Redesigning a nanobody against a YlxR domain protein, one variant at a time

The target is a YlxR domain-containing protein from Cyanophyceae, and the sequence shown may be only one domain of it. The binder is a nanobody, a single antibody domain that reaches its target mostly through three loops, CDR1, CDR2 and CDR3.

Target sequence: MTPPRQRTTQKHKMPPGTRRCLSCRTLAPREQFWRVVRLFPSHQVVLDQGMGRSAYLCPRRECLQQAQQKNRLGKVLKTPIPPEIYATLWARITIPDPVPDTHLPNAQSDPQYRESGGHG

Starting nanobody sequence: QVQLVESGGGLVQAGGSLRLSCAASGYTDGIAVSGWFRQAPGKEREGVAAMVVSSGSTLYADSVKGRFTISRDKGKNTVYLQMDSLKPEDTATYYCAAVVEDSSGNYKYQWGQGTQVTVSS

Predicted complex (target, then binder):
């Protein structure tokens, strides 16, 4: 499903399930965007799922960079955006088709991994 | 500015293992994402594994999932790539990478010089 990009200049309505990128203003089905959510009622900011005020962003470096530089997410969601949200989105850019995060434990199962130094 | 130095590459037979290391120096507090890329001759550089530094969350390319593990030793500013069950297709130059916030608030990639991994059949 790959609907064309379009501008909603004619009727003030968008087709059902259509959203607009916060940065480039492209219209597309919501499944084509990352979703950033300020959860109701906690106001915790999360990605992809949850109930609350939402913003949508193309999964592209340019759109992420613009949103971050101009604090568009913070302005639309009316809350500060934790830096971890941006870091997570940048990690997604690094691996274009990653396996979705299922809240698995950290990948520190390497027996030689240490969290704090003390060994050379 | 962040400097990244890879080590641990080499020649290994198919089915074998290697562990790559990436030592970071300079302004390491600005690293938001640590990762590994690889580039085989005639191919574009591709992301292999990434870690969100603050949470430890990891992502992997489908081609290496279950075989490669990214991990971090915070005390040594070192990121590892454990590569198990290696295949000839994994032959490439491997690059450590970091996504670093600059003074203007922009995120930019910083790259190591690369280390060669060769998997013989």
């Amino acid at each position: 499903m790959t609907p064309p990009r379009q501008r909603t200049t004619q009727k003030h309505k968008m087709p059902p399930g259509t959203r607009r990128c916060l940065s480039c203003r492209t219209l597309a089905p919501r499944e084509q965007f990352w979703r950033v959510v300020r959860l109701f009622p906690s106001h915790q900011v999360v990605l992809d799922q949850g109930m609350g005020r939402s913003a949508y962003l193309c999964p592209r470096r340019e759109c992420l960079q613009q949103a971050q530089q101009k604090n568009r997410l913070g302005k639309v969601l009316k809350t500060p955006i934790p830096p971890e949200i941006y870091a997570t989105l940048w990690a997604r850019i690094t691996i274009p088709d990653p396996v979705p995060d299922t809240h698995l434990p950290n990948a520190q199962s390497d027996p030689q991994y240490r969290e704090s130094g003390g060994h050379g | 500015q962040v400097q990244l130095v890879e080590s641990g590459g080499g020649l290994v037979q198919a089915g074998g293992s290697l562990r790559l290391s990436c030592a970071a120096s300079g302004y390491t507090d600005g690293i938001a994402v640590s990762g590994w890329f690889r580039q085989a001759p005639g191919k574009e550089r591709e992301g292999v594994a990434a870690m969100v530094v603050s949470s430890g969350s990891t992502l992997y390319a489908d081609s290496v999932k279950g075989r490669f593990t990214i991990s971090r030793d915070k005390g040594k500013n070192t990121v590892y790539l454990q590569m198990d069950s290696l295949k000839p297709e994994d032959t490439a130059t491997y690059y450590c990478a970091a996504v670093v916030e600059d003074s203007s608030g922009n995120y930019k990639y910083q790259w190591g010089q690369g280390t060669q991994v060769t998997v013989s059949s």

Residues are numbered sequentially along each chain, not by an antibody scheme. Every structure and every change in binding here is computed, not measured.

The starting nanobody is modelled against a helical part of the target and the loop that follows it. The helical side offers R61, Q68, Q69, A87, T88, W90, A91 and R92; the loop offers T94, I95 and P98. It is a mixed surface: greasy patches, one large aromatic ring, and some polar and positively charged groups. On the binder, V33 in CDR1 meets target A87, W90 and A91. A50, V52 and L59 in CDR2 cover the stretch from A87 to P98, while V99, N106, Y107 and Y109 in CDR3 reach R61, Q68, Q69, W90 and T94.

Each variant below is built on the current lead, meaning the best design so far, and compared with it.

Variant 1. Hey, S54R plus S57L: good idea or bad idea for binding? Both serines sit in the binder's CDR2. S54 only grazes target E84, and S57 has no lasting contact with the target.

Result: Good idea; predicted affinity rises, and this double variant becomes the current lead. L57 now rests against target T88, while R54 still only grazes E84. The binder settles a little differently, and V52 gives up its own contact with T88. Leucine probably suits the spot by offering more greasy surface than serine, but the two mutations arrive together, so neither can claim the gain.

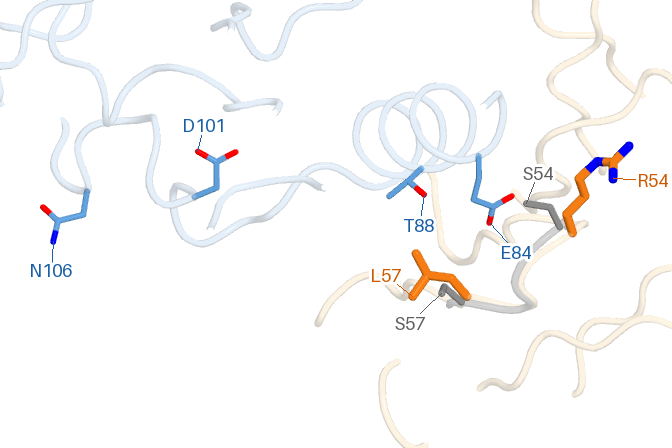
S54R and S57L in close-up, with the old side chains gray, the new ones orange, and target residues E84, T88, D101 and N106 blue. Each close-up shows one of several predicted models, with close polar atoms joined by dashes; a bond that most other predictions lack is treated as absent in the text.

Variant 2. Does the Y109R variant weaken or strengthen the association of the binder with the target? Y109 is in CDR3, where its side chain hydrogen-bonds to target T94, close to target R61.

Result: It weakens it, according to the prediction, so the current lead stays. R109 makes only slight contact with target W90 and T94. A likely reason is that arginine gives up the aromatic ring and brings a positive charge near R61, which is positive too.

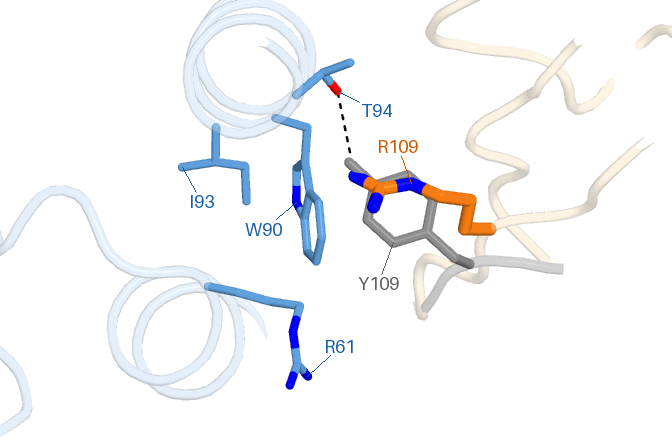
Y109R in close-up, with target residues R61, W90, I93 and T94.

Variant 3. Sort L59Y into one of three bins: stronger binder, weaker binder, or no change. L59, in CDR2, lies against target A91, R92 and I95.

Result: Weaker binder, by prediction, and the mutation is dropped. Y59 touches the same three target residues as the leucine did, so the contacts don't explain the loss. Tyrosine is larger and more polar than leucine, but whether that matters here is left open.

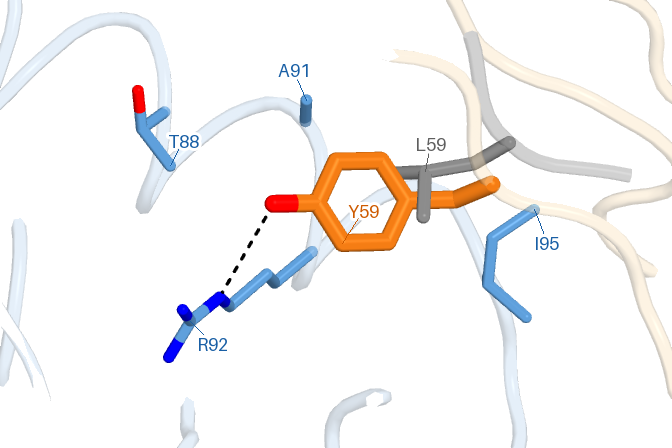
L59Y in close-up, with target residues T88, A91, R92 and I95.

Variant 4. Hey, Y109W: good idea or bad idea for binding? This is the CDR3 tyrosine again, with its hydrogen bond to target T94. Tryptophan keeps an aromatic side chain but makes it bulkier.

Result: Bad idea; predicted binding drops, and the current lead keeps Y109. W109 still lies against T94, but the hydrogen bond is gone and the binder shifts on the target. The larger ring system may simply be too big for this spot.

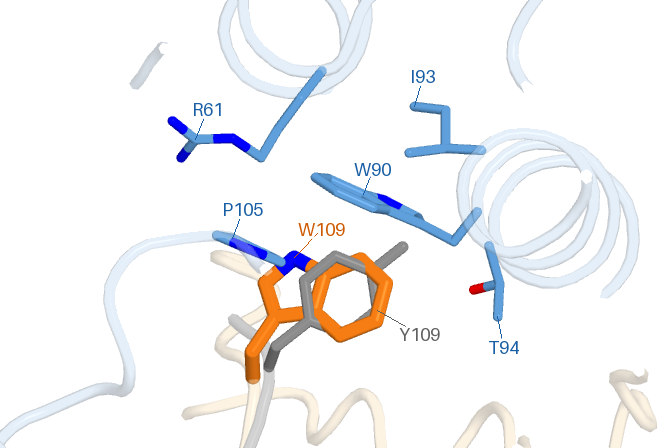
Y109W in close-up, with target residues R61, W90, I93, T94 and P105.

Variant 5. Does the Y109N variant weaken or strengthen the association of the binder with the target? The tyrosine's hydrogen bond to target T94 is at stake once more, this time against a small, polar side chain with no ring.

Result: It weakens it, and by a large margin in the prediction; the current lead is unchanged. The model can't place this variant on the target with any confidence, so there are no new contacts to read. Asparagine probably offers too little surface to replace tyrosine's ring.

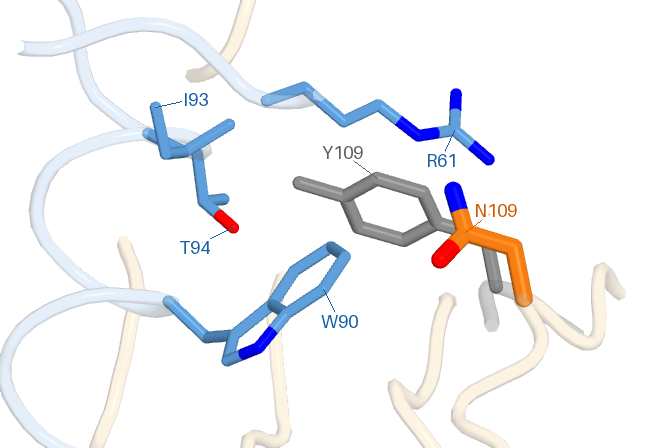
Y109N in close-up, laid onto the earlier design's pose, with target residues R61, W90, I93 and T94.

Variant 6. Sort V99Y into one of three bins: stronger binder, weaker binder, or no change. The binder's V99 is in CDR3 and sits against target W90, so the mutation would set a second aromatic ring beside that tryptophan.

Result: Weaker binder, with a large predicted loss, and V99 stays. Y99 does still meet W90, but the binder shifts and V33 in CDR1 loses its own contact with W90. The likely reason is size: tyrosine takes up much more room than valine.

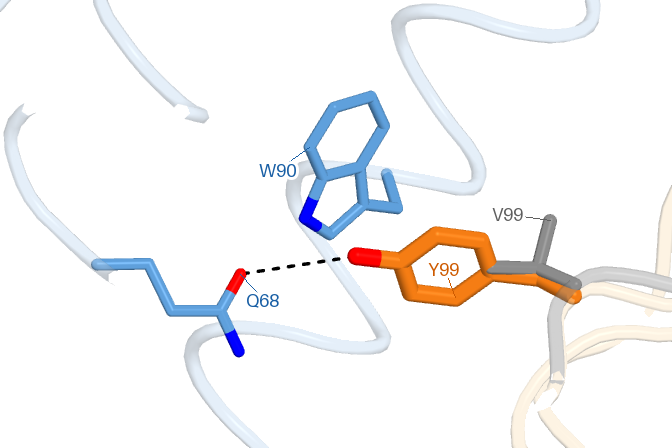
V99Y in close-up, with target residues Q68 and W90.

Variant 7. Hey, Y107E plus Y109K: good idea or bad idea for binding? Both tyrosines are in CDR3. Y107 lies against target Q68, Y86 and W90, and Y109 hydrogen-bonds to T94. The variant swaps two aromatic rings for one negative and one positive charge.

Result: Bad idea; predicted binding drops sharply, and the current lead stands. The model finds no trustworthy placement for the variant, so its contacts can't be described. Losing both rings at once probably hurts, though nothing here separates the cost of one mutation from the other.

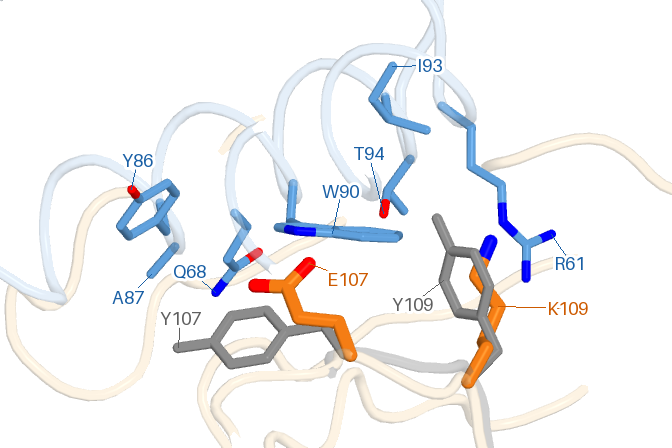
Y107E and Y109K in close-up, laid onto the earlier design's pose, with target residues R61, Q68, Y86, A87, W90, I93 and T94.

Variant 8. Does the Y107W variant weaken or strengthen the association of the binder with the target? Here Y107 changes alone. It starts against target Q68, Y86 and W90, and tryptophan is the larger aromatic.

Result: It strengthens it, with a large predicted gain, and the variant becomes the current lead. W107 keeps all three of the tyrosine's neighbors and adds target A87. The likely reason is the broader aromatic surface, which covers more of this largely greasy patch.

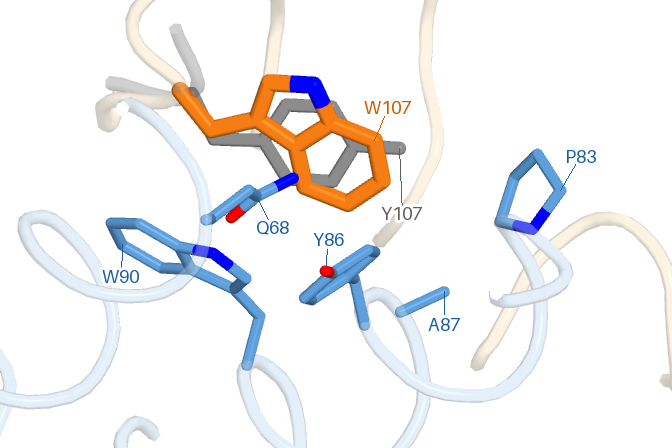
Y107W in close-up, with target residues Q68, P83, Y86, A87 and W90.

Variant 9. Sort V33F plus L59R into one of three bins: stronger binder, weaker binder, or no change. V33, in CDR1, touches target A87 and A91. L59, in CDR2, touches A91, R92 and I95.

Result: Weaker binder, by prediction, so neither mutation is kept. On paper the variant gains plenty: F33 reaches W90 as well, R59 forms a salt bridge with target D97 and a hydrogen bond to the backbone of I95, and R54 pairs with E84. The shifted pose also costs contacts, among them A50 with I95, S55 with E84, and W107 with Q68. The contacts don't settle why the balance is negative, or which mutation is to blame.

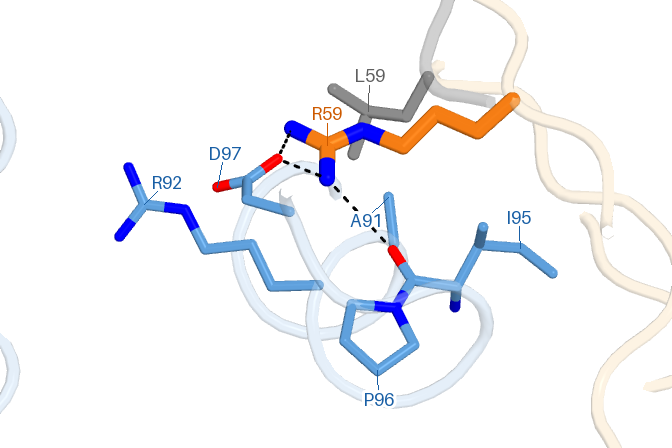
L59R, from the V33F plus L59R variant, in close-up with target residues A91, R92, I95, P96 and D97.

Variant 10. Hey, Y109F: good idea or bad idea for binding? In the current lead, Y109 lies against target W90 and hydrogen-bonds to T94. Phenylalanine keeps the ring and drops the hydroxyl group.

Result: Neither, really. Predicted binding holds about steady, and the current lead keeps its tyrosine. F109 loses the hydrogen bond but sits against target R61, W90 and I93 in a slightly shifted pose. This suggests that the ring matters more here than the bond to T94.

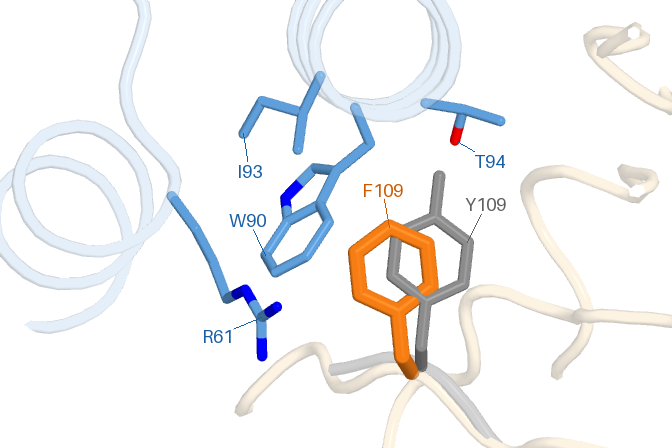
Y109F in close-up, with target residues R61, W90, I93 and T94.

Variant 11. Does the E101L variant weaken or strengthen the association of the binder with the target? E101 is in CDR3 but has no lasting contact with the target, so this mutation trades a negative charge for a greasy side chain away from the modelled contacts.

Result: It weakens it, in the prediction, and E101 remains. L101 makes no lasting contact either, so the interface offers no explanation.

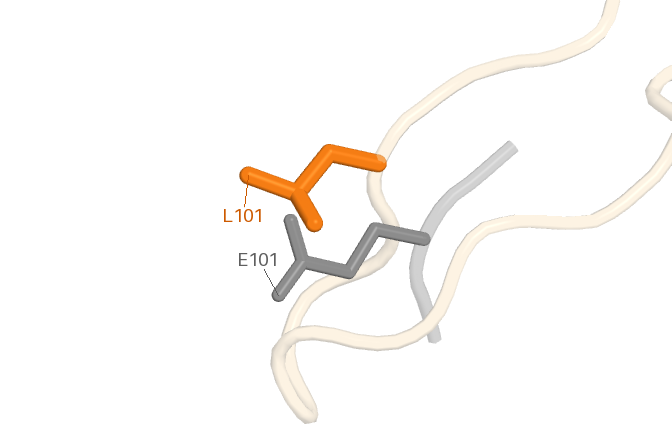
E101L in close-up, with no target residue close enough to be drawn.

Variant 12. Sort A50N into one of three bins: stronger binder, weaker binder, or no change. A50, in CDR2, nestles against target A91, T94 and I95. Asparagine is somewhat larger and can hydrogen-bond through its side chain.

Result: Stronger binder, by prediction, and the new current lead. The N50 side chain hydrogen-bonds to the backbone of target A91 and to Y113. The pose shifts, bringing F37 against P96, L57 against E115, and the backbone of G47 into a hydrogen bond with that of T94. In exchange, Y109 loses its hydrogen bond to T94, and L59 its contact with I95. A polar side chain that can bond to the exposed backbone is the likely advantage.

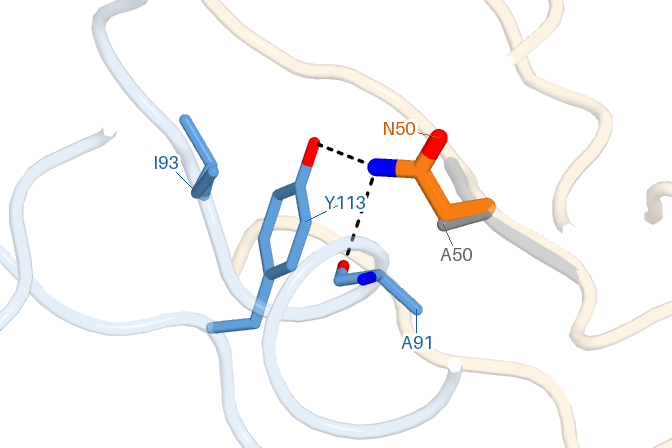
A50N in close-up, with target residues A91, I93 and Y113.

Variant 13. Hey, L57I plus Y109V: good idea or bad idea for binding? In the current lead, L57 in CDR2 lies against target E115, and Y109 in CDR3 against R61, W90 and P96.

Result: Bad idea; predicted binding drops by a large margin, and both mutations are discarded. I57 just brushes target T88, and V109 just brushes R61 and W90. The pose shifts, and contacts with target Y113 and R114 are lost elsewhere. Valine's lack of a ring probably contributes, but the pair was never split, so the share owed to L57I is unknown.

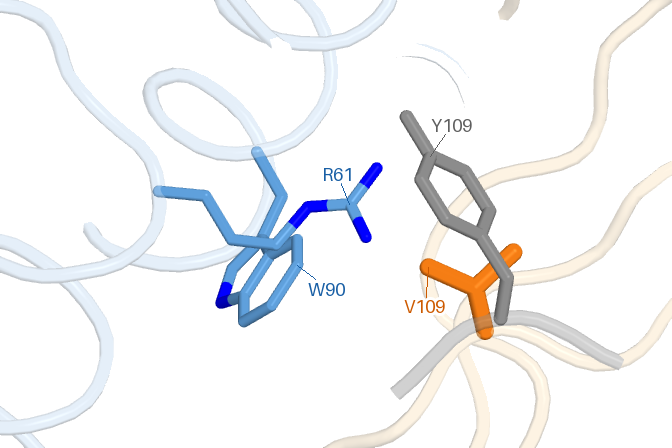
Y109V, from the L57I plus Y109V variant, in close-up with target residues R61 and W90.

Variant 14. Does the L59G variant weaken or strengthen the association of the binder with the target? L59 now touches target A91, R92 and Y113, and glycine removes its side chain altogether.

Result: It weakens it, with a large predicted loss, so L59 stays. G59 has only a faint contact with target I95. As the pose shifts, N50 loses its bond to Y113, L57 leaves E115, and K65 leaves R114. The missing greasy side chain is the likely cause.

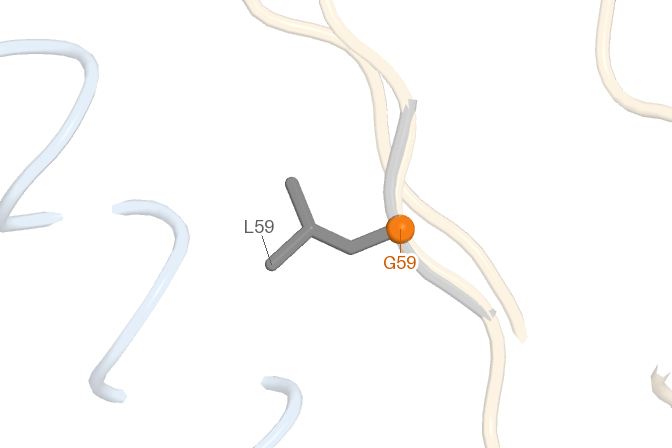
L59G in close-up, with no target residue close enough to be drawn.

Variant 15. Sort N50S into one of three bins: stronger binder, weaker binder, or no change. N50 hydrogen-bonds to the backbone of target A91 and to Y113. Serine is smaller but still polar.

Result: No change to speak of in predicted binding, and the current lead keeps N50. S50 holds on to the hydrogen bond with the A91 backbone but loses the one to Y113, and K65 drops its contact with R114. This hints that the bond to A91 counts for more than the one to Y113.

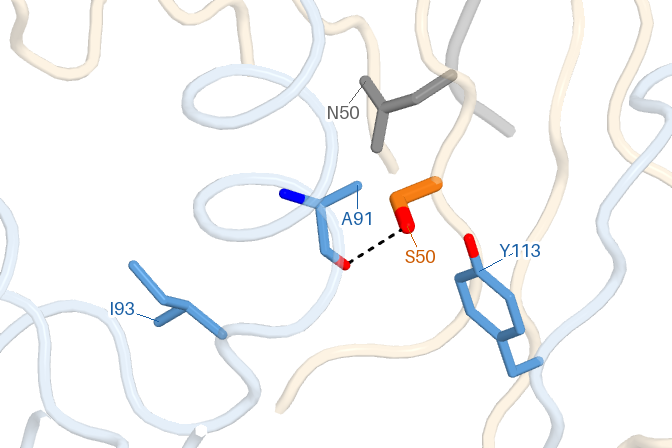
N50S in close-up, with target residues A91, I93 and Y113.

Variant 16. Hey, V52H: good idea or bad idea for binding? V52, in CDR2, sits against target A87. Histidine is larger and more polar.

Result: Bad idea; predicted binding drops heavily, and V52 is retained. The model has no reliable placement for the variant, so no new contacts can be named. A bulkier, polar ring is probably a poor match for a spot where a small greasy residue met an alanine.

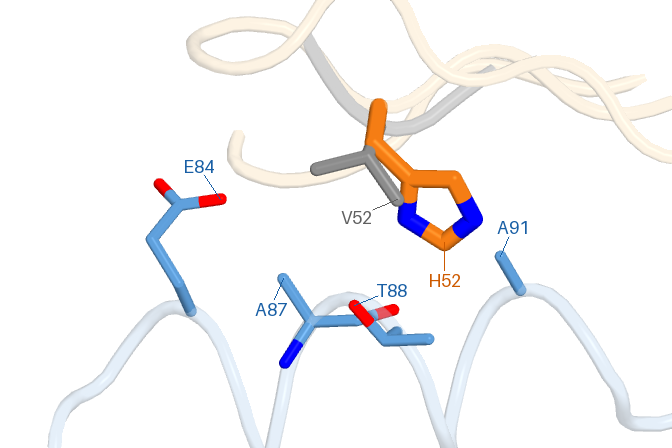
V52H in close-up, laid onto the earlier design's pose, with target residues E84, A87, T88 and A91.

Variant 17. Does the Y109M variant weaken or strengthen the association of the binder with the target? Y109 lies against target R61, W90 and P96. Methionine is greasy and fairly long, but has no ring.

Result: It weakens it, again with a large predicted loss, and the current lead is unchanged. M109 meets target W90 and T94 but no longer R61 or P96. The pose shifts: N50 trades its bond to Y113 for one to T94, while F37 and L57 lose their contacts with P96 and E115. Greasiness without an aromatic ring seems not to be enough here.

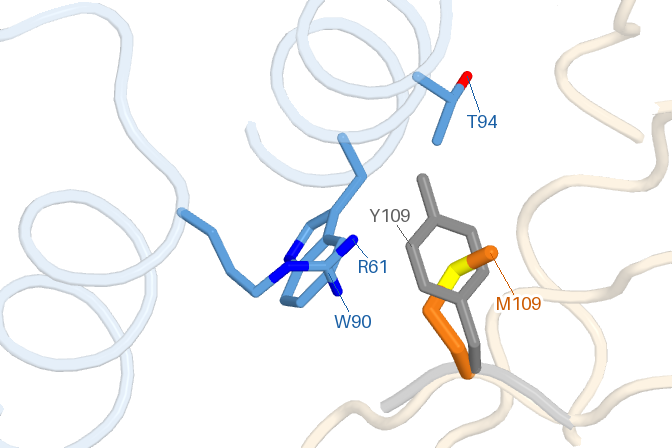
Y109M in close-up, with target residues R61, W90 and T94.

The overall best is therefore the lead set by variant 12, which carries S54R, S57L, Y107W and A50N. It is predicted to bind far more strongly than the starting nanobody, and its modelled interface is a confident one.

Final nanobody sequence: QVQLVESGGGLVQAGGSLRLSCAASGYTDGIAVSGWFRQAPGKEREGVANMVVRSGLTLYADSVKGRFTISRDKGKNTVYLQMDSLKPEDTATYYCAAVVEDSSGNWKYQWGQGTQVTVSS

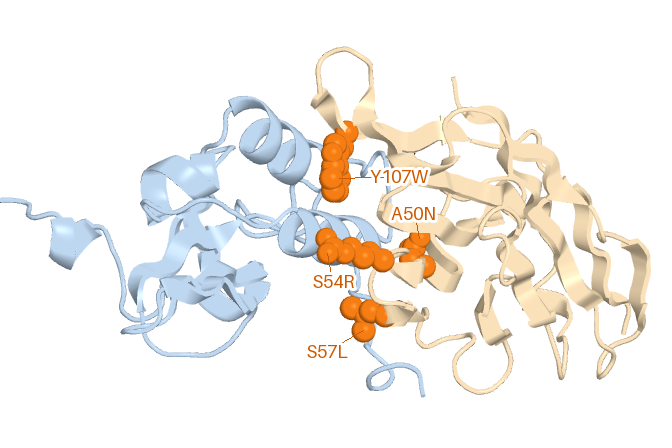
The whole final complex, with the target pale blue, the binder pale orange, and the side chains that differ from the start shown as orange spheres.

What does this target want from a binder? The predictions favor aromatic side chains at two CDR3 positions. At 107, tryptophan does best, spreading over target Q68, P83, Y86, A87 and W90. At 109, tyrosine or phenylalanine serves about equally well near R61 and W90. Tryptophan, arginine, asparagine and methionine are all predicted to be worse there, and valine and lysine appear only in losing pairs.

In CDR2, position 50 favors a small polar side chain, asparagine or serine, that can hydrogen-bond to the backbone of target A91. Position 59 favors leucine: tyrosine and glycine both lose, as does arginine when paired with V33F. Valine is the better choice at 52 and at 99, where the larger histidine and tyrosine, respectively, fare much worse. R54 and L57 are worth keeping as a pair, since their separate contributions are unknown. E101 is also best left alone, though the contacts don't say why.

What to avoid, then, is losing the ring at 109, stripping the side chain from 59, or crowding the valines at 52 and 99. New contacts alone are also a poor guide: variant 9 gains a salt bridge and is still predicted to bind less well.